# A nanobody interface with the PTS transporter subunit EIIB

How does a binder grip a surface where aliphatic side chains sit among threonine hydroxyls, exposed backbone and a charged arginine? Nonpolar groups favour burial, while polar groups need new partners when they lose water. This is the problem posed by a site on the PTS transporter subunit EIIB from Oceanivirga salmonicida.

Target sequence: MFNYLKKNKKGNDSIDAKFDANVENEKLVDDLIKYLGGIDNLVKIDNCITRLRLEVKDTSIIDDEAIEKITLGITKSSNTDVQIVIGTRIDFIANTMKNKKK

Starting nanobody: QVQLQESGGGLVQPGGSLRLSCAASGSVSKIYLAGWYRQAPGKQREPVAISNDKGKTDYAEPVKGRFTISRDNAQNKVYLQMNSLKPEDTAVYYCWLEEAGSGRISWGQGTQVTVSS

Modelled complex:
């Protein structure tokens, strides 16, 4: 269960729930960027059905443990290639991260 | 080669429940990720639920609190328990999985779920 995927159903207007989810998704992106070693460590951001597919400058500065706590998993396939399993919100998260990079 | 077969779909009234099953056969090693997508008529295929190999799950917002994904890793089966069904849940539901190691993704053929009075 992800910290950032709180159930907002108690609060109850669909508009309020969508706004709260967007705020939670923005915070997830900010935390991911921080744990990935900051925006300057990101070279290329892409995605597939559930995963971010990232090229970074240096995977050794990534905080894997922190990322695993807030995602479904992380895999480093080389010194510059990282995949993070995001889940059902992958398109929103990937697009938001791309926007913050520029 | 891995083949996925969904079952458990059908016609149900609003408020009802269904349990979808997905059986993986063929040369299946360990499953890393498993999940369900759905596609309603005239709409794009959308994610529903995902589970990793450590029991962490993620759900699309419209189904949170109503749907539960589960796995039987020994039998290579994936389930979707769907409660409090709504007409908006009407769709073809597709199972998918990703194998550990190879990263190969396989998709099922889909099972129809219809929620109607």
């Amino acid at each position: 269960m992800f910290n950032y995927l709180k159930k907002n159903k108690k609060g109850n207007d669909s508009i309020d729930a969508k706004f709260d989810a967007n705020v939670e998704n923005e915070k997830l992106v900010d935390d991911l960027i921080k744990y990935l070693g900051g925006i300057d460590n990101l070279v290329k951001i892409d995605n597939c059905i559930t995963r971010l597919r990232l090229e970074v400058k240096d995977t050794s500065i990534i905080d894997d443990e922190a990322i695993e706590k807030i995602t479904l998993g992380i895999t480093k396939s080389s010194n510059t290639d990282v995949q993070i399993v995001i889940g059902t919100r992958i398109d929103f998260i990937a697009n938001t991260m791309k926007n913050k990079k520029k | 080669q891995v083949q996925l077969q969904e079952s458990g779909g059908g016609l149900v009234q609003p408020g009802g429940s269904l349990r979808l099953s997905c059986a993986a056969s063929g040369s299946v090693s360990k499953i890393y990720l498993a999940g369900w997508y759905r596609q309603a008529p005239g709409k794009q295929r959308e994610p529903v639920a995902i589970s990793n190999d450590k029991g962490k799950t993620d759900y699309a917002e419209p189904v949170k609190g109503r749907f539960t994904i589960s796995r039987d890793n020994a039998q290579n089966k994936v389930y979707l328990q769907m409660n409090s069904l709504k007409p908006e849940d009407t769709a073809v539901y597709y199972c998918w999985l990703e194998e550990a190691g190879s990263g190969r993704i396989s998709w099922g053929q889909g099972t129809q779920v219809t929620v109607s009075s």

Every structure and outcome here comes from computation, with no experiment behind it. Residues are numbered sequentially along each chain, not by an antibody scheme. Each mutant is made from the running best and compared with it.

## The binder's loops around target Ile49, Arg51 and Thr88

Q: Binder Tyr59 in CDR2 grazes target Thr88, and Ile105 in CDR3 rests against target Ile49. Is the binder improved by Y59S with I105D?

A: It appears so in the model, and this mutant becomes the running best. Ser59 and Asp105 only brush those same partners. Binder Ala60 gains contact with target Thr88, while binder Tyr37 loses its hydrogen bond to the target's Ile49 backbone. These contacts do not explain the gain, and neither mutation can be credited alone.

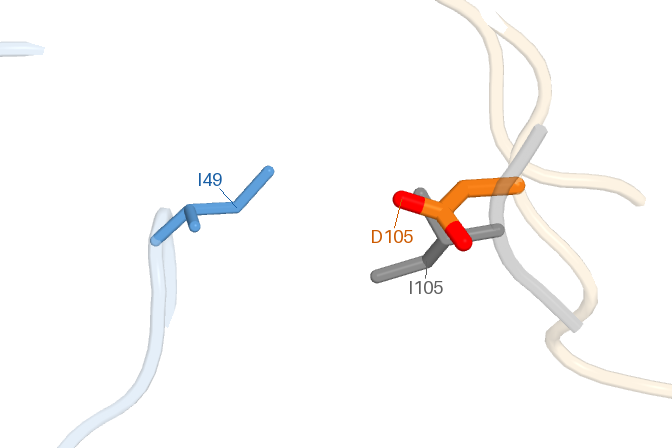
I105D beside target Ile49, with the old side chain gray, the new one orange and the target blue. Each close-up shows one of several predicted models, with close polar atoms joined by dashes; the text goes by what most predictions agree on, which may be fewer bonds.

Q: In CDR2, binder Ile50 lies against target Thr50, Leu72, Gly87 and Thr88, the last of which binder Ser59 skims. What do I50L and S59Q do to affinity?

A: They lower predicted affinity and are dropped. Leu50 keeps only target Thr50 and Gly87, and Gln59 stays peripheral. Lost packing may be the cost in this setting, though the mutations are not separated.

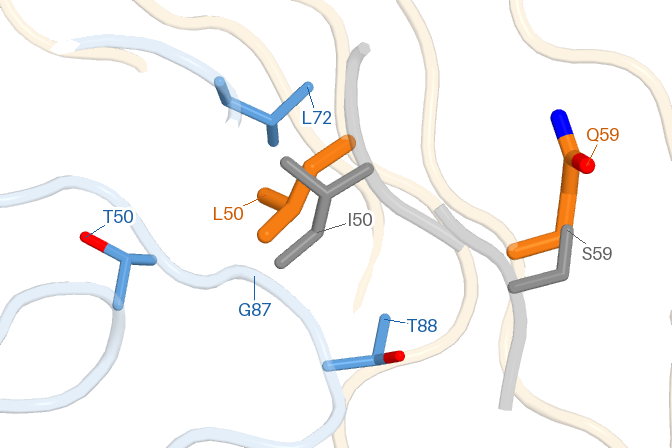
I50L and S59Q with target Thr50, Leu72, Gly87 and Thr88.

Q: Binder Glu98 in CDR3 forms a salt bridge with target Arg51. Does E98Y help or harm binding?

A: Neither, really: the prediction is about the same, and Glu98 stays. Tyr98 lies against the arginine and hydrogen-bonds to it, which may compensate for the lost charge pair.

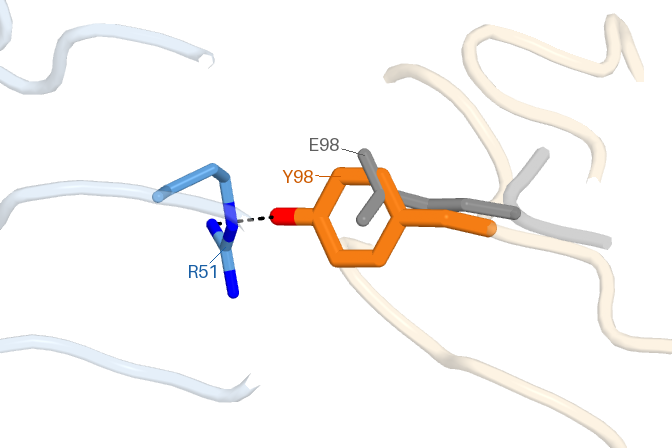
E98Y with target Arg51.

Q: Binder Tyr32 in CDR1 contacts target Val85, and binder Ile50 meets target Thr50, Leu72, Gly87 and Thr88. Should I worry that Y32F with I50L might wreck binding?

A: Binding is predicted to worsen, so neither is kept. Phe32 reaches target Arg51 as well as Val85, but Leu50 loses target Leu72, and binder Ala60 leaves target Thr88. Losing Leu72 again makes that contact a suspect, although removing the tyrosine hydroxyl may also matter.

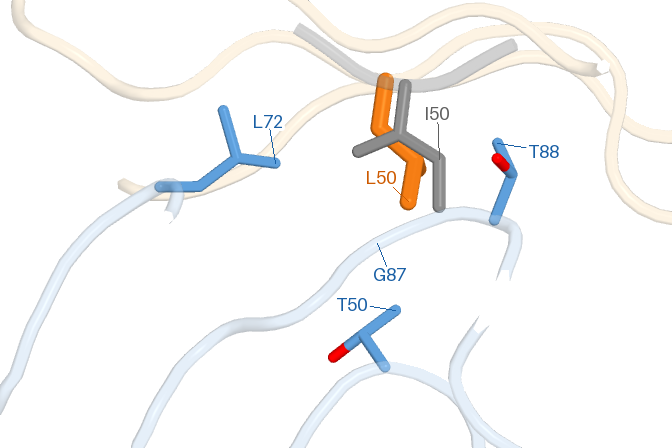
I50L with target Thr50, Leu72, Gly87 and Thr88.

## The target's exposed backbone and Val85

Q: Binder Lys56 in CDR2 hydrogen-bonds to the backbone of target Glu68, Lys69 and Thr71 and leans on Leu72. Does K56G favour or disfavour binding?

A: It disfavours predicted binding, so Lys56 stays. Gly56 hardly reaches target Leu72, although binder Asn52 now settles against that residue. Lysine's ammonium group suits the backbone carbonyls at a helix end, and losing those bonds probably explains the decline.

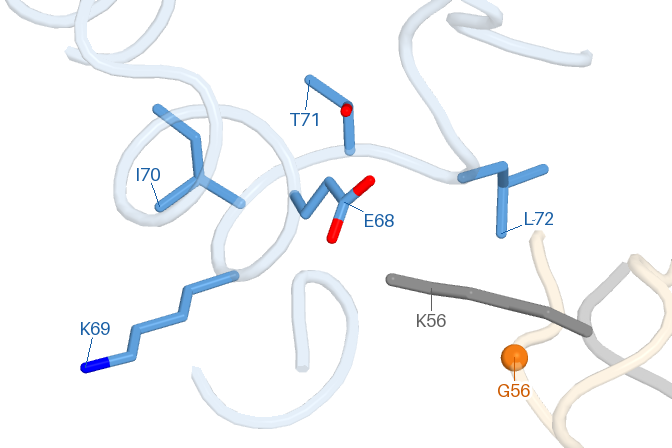
K56G with target Glu68 through Leu72.

Q: Binder Leu33 in CDR1 sits against target Val85. Is the binder improved by L33K?

A: It appears not; predicted binding worsens greatly, and the mutation is discarded. The model cannot place this mutant reliably, so its contacts are unknown. Burying a charge beside a valine is a plausible cause.

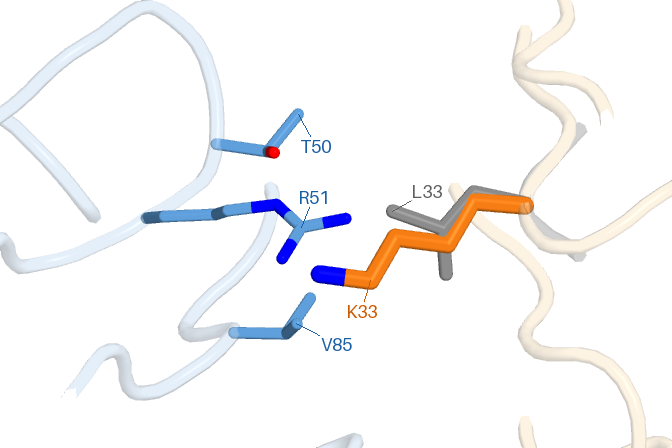
L33K laid onto the earlier design's pose, with target Thr50, Arg51 and Val85.

Q: In CDR2, binder Asn52 hydrogen-bonds to the target's Leu72 backbone, while binder Asp58 lies against target Thr88 and bonds to its backbone and side chain. What do N52M and D58L do to affinity?

A: They lower predicted affinity sharply, and the running best stands. No dependable binding arrangement emerges. Nonpolar side chains cannot replace those hydrogen bonds, a likely reason, though either mutation could dominate.

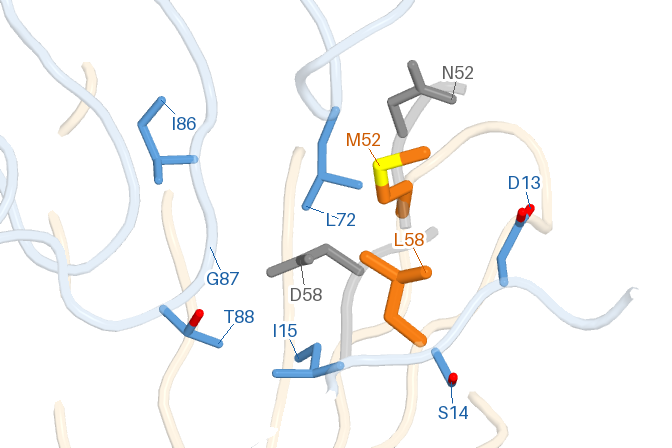
D58L and N52M with target residues including Leu72, Gly87 and Thr88.

Q: Binder Lys56 holds the backbone of target Glu68, Lys69 and Thr71 and touches Leu72; Trp96 in CDR3 covers target Ile49 and Thr50. Does K56Y with W96Y help or harm?

A: It harms predicted binding severely and is not kept. The mutant's placement is uncertain. Tyrosine may fail to reproduce lysine's backbone bonds, or may cover less surface than tryptophan, or both.

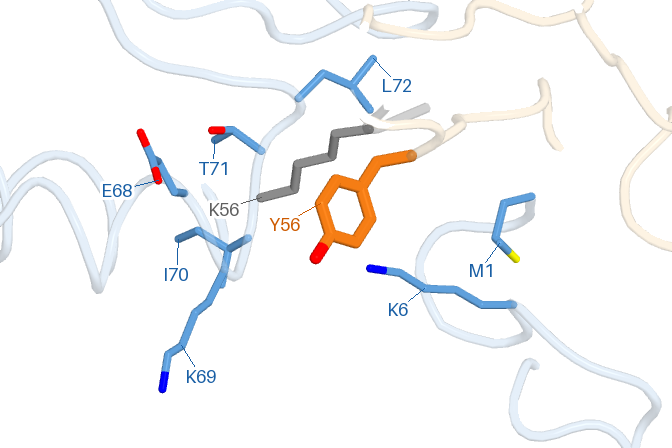
K56Y with target residues including Glu68, Lys69, Thr71 and Leu72.

## The binder's loops facing target Leu72 and Val85, and the rim

Q: Binder Tyr32 touches target Val85, and binder Ser59 brushes target Thr88. Should I worry about Y32F with S59Y?

A: Yes, binding is predicted to worsen, and both are dropped. Phe32 keeps its contact, and the restored Tyr59 adds a hydrogen bond from its backbone to target Thr88. The contacts leave this decline unexplained.

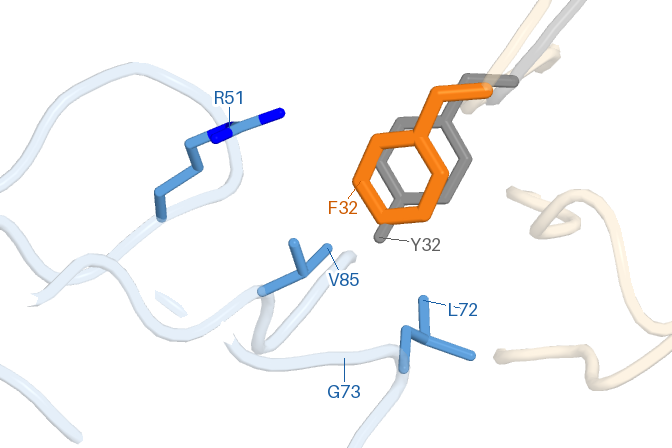
Y32F with target Arg51, Leu72, Gly73 and Val85.

Q: Binder Ala100 in CDR3 has no consistent partner on the target. Does A100S favour or disfavour binding?

A: It does neither in the prediction, and Ala100 stays. Ser100 also finds no lasting partner, so the added hydroxyl probably sits outside the interface.

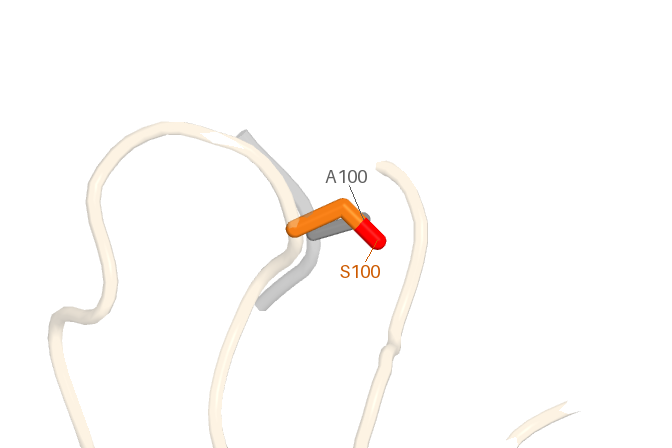
A100S, with no target residue close enough to draw.

Q: Binder Asn52 bonds to the target backbone at Leu72. Binder Lys56 touches that leucine and bonds to the backbone at target Glu68, Lys69 and Thr71. Is the binder improved by N52W with K56T?

A: It appears not; computed binding is far worse, and neither is retained. No trustworthy complex results. Tryptophan may crowd the backbone edge, and threonine may be too short to reach it, but their effects cannot be separated.

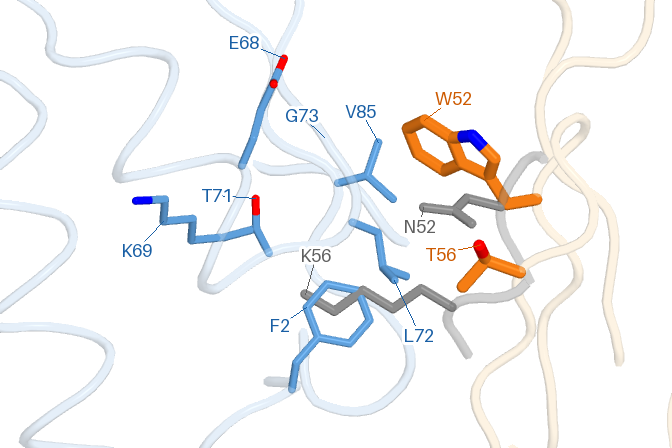
K56T and N52W with target residues including Glu68, Lys69, Thr71 and Leu72.

Q: Binder Leu33 rests on target Val85. What does L33V do to affinity?

A: It lowers predicted affinity and is set aside. Val33 still meets Val85, while binder Tyr37 and Glu98 gain packing against target Ile49 and Arg51, respectively. The contacts show no obvious loss; perhaps the shorter side chain fills the space less well.

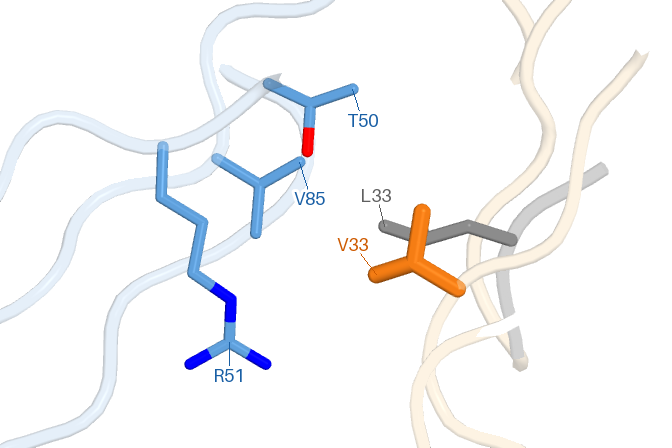
L33V with target Thr50, Arg51 and Val85.

Q: Binder Ile50 nestles among target Thr50, Leu72, Gly87 and Thr88. Does I50R help or harm?

A: It harms predicted binding greatly, leaving the running best unchanged. The model finds no reliable fit. A long, charged arginine is probably hard to accommodate against this uncharged patch.

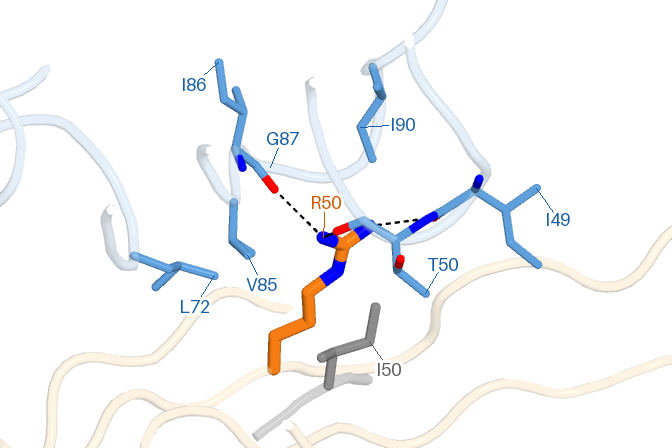
I50R with target residues including Thr50, Leu72, Val85 and Gly87.

Q: Binder Leu33 has target Val85 as its partner. Should I worry that L33Y might wreck binding?

A: No, it is predicted to enhance binding, and this mutant becomes the running best. Tyr33 spans target Leu72, Gly73 and Val85. Binder Tyr37 and Arg45 now press against target Ile49, and Tyr37 regains its backbone bond there. Binder Tyr32 and Trp96 lose target Val85 and Ile49, respectively. The broad ring probably covers the target's strands better than leucine, valine or lysine does.

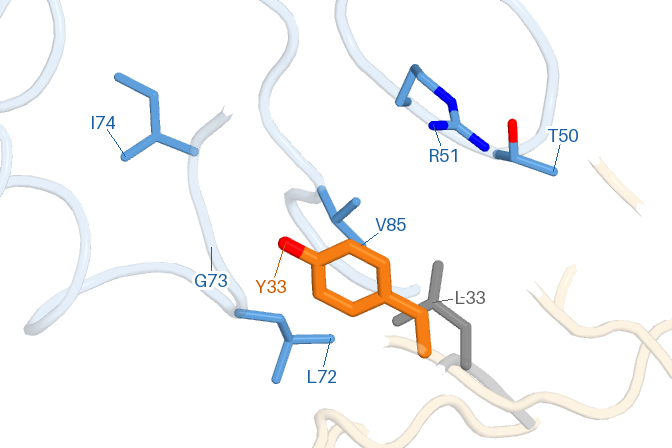
L33Y with target residues including Leu72, Gly73 and Val85.

## CDR2 and CDR3 at target Leu72 and Arg51

Q: Binder Ile50 now contacts target Leu72, Gly87 and Thr88, and binder Glu98 forms a salt bridge with target Arg51. Does I50L with E98D favour or disfavour binding?

A: It favours predicted binding, and both mutations join the running best. Asp98 preserves the salt bridge, and Leu50 keeps isoleucine's partners, including the Leu72 it misses in earlier mutants. Tyr33 may change how leucine fits, or the shorter acid may suit the arginine better; neither mutation is tested alone.

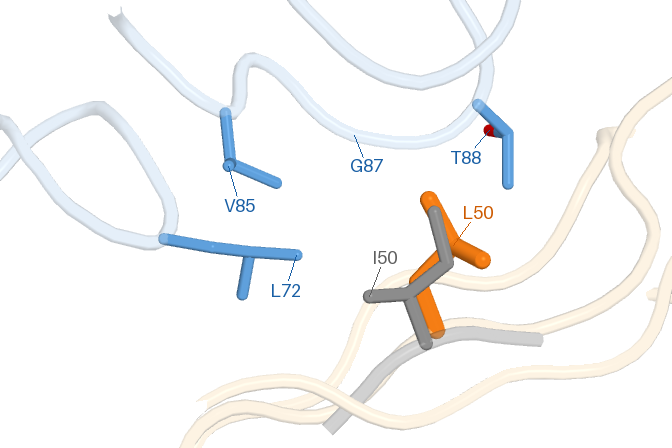
I50L with target Leu72, Val85, Gly87 and Thr88.

Q: Binder Asn52 touches target Leu72 and bonds to its backbone. Binder Asp105 now contacts and hydrogen-bonds to target Thr50 and forms a salt bridge with target Arg51. Is the binder improved by N52R with D105W?

A: It appears not; predicted binding falls steeply, and both are discarded. The complex is too uncertain to assign contacts. Tryptophan cannot keep the salt bridge, and arginine may be too long for asparagine's backbone bond; either could be responsible.

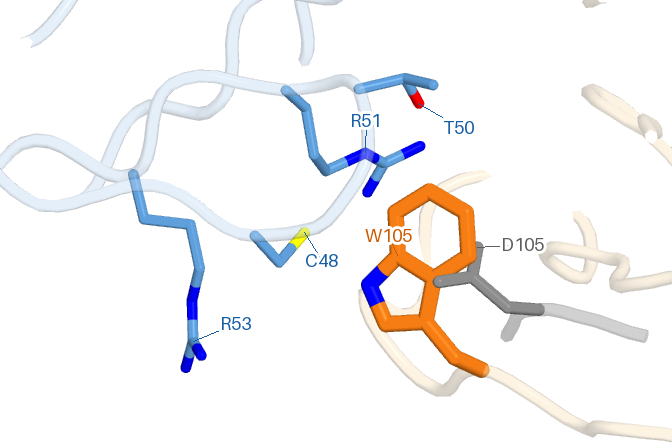
D105W with target Cys48, Thr50, Arg51 and Arg53.

## The whole interface

The best design overall carries L33Y, I50L, Y59S, E98D and I105D. Its predicted binding is far better than the starting nanobody's, and its interface is modelled with confidence.

Final sequence: QVQLQESGGGLVQPGGSLRLSCAASGSVSKIYYAGWYRQAPGKQREPVALSNDKGKTDSAEPVKGRFTISRDNAQNKVYLQMNSLKPEDTAVYYCWLDEAGSGRDSWGQGTQVTVSS

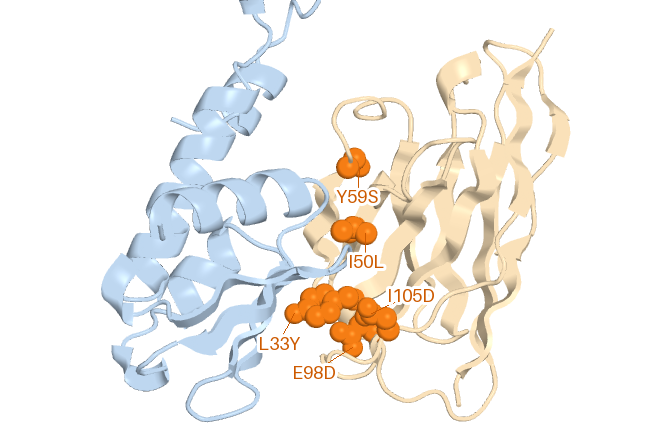
The final complex, with the target pale blue, the binder pale orange and side chains that differ from the start as orange spheres.

The predictions favour tyrosine at binder position 33, covering target Leu72, Gly73 and Val85, and an aliphatic residue at binder position 50 that reaches target Leu72, Gly87 and Thr88. Whether leucine or isoleucine serves better seems to depend on the surrounding sequence. Binder Tyr37, Arg45, Trp96 and Trp107 cover the target's Ile49 and Thr50 loop, though none is tested alone.

Around this packing, the predictions favour matched polar groups: binder Asn52 and Lys56 for the target backbone between Glu68 and Leu72, binder Asp58 for target Thr88, and aspartates at binder positions 98 and 105 for target Arg51. Tyrosine is also tolerated at 98, as is serine at 100.

They disfavour positive charge at binder positions 33 and 50, shrinking 33 to valine, and removing the Lys56 side chain. Bulky or nonpolar replacements for Asn52, Asp58 and Asp105 also look best avoided, although that evidence comes only from paired mutations.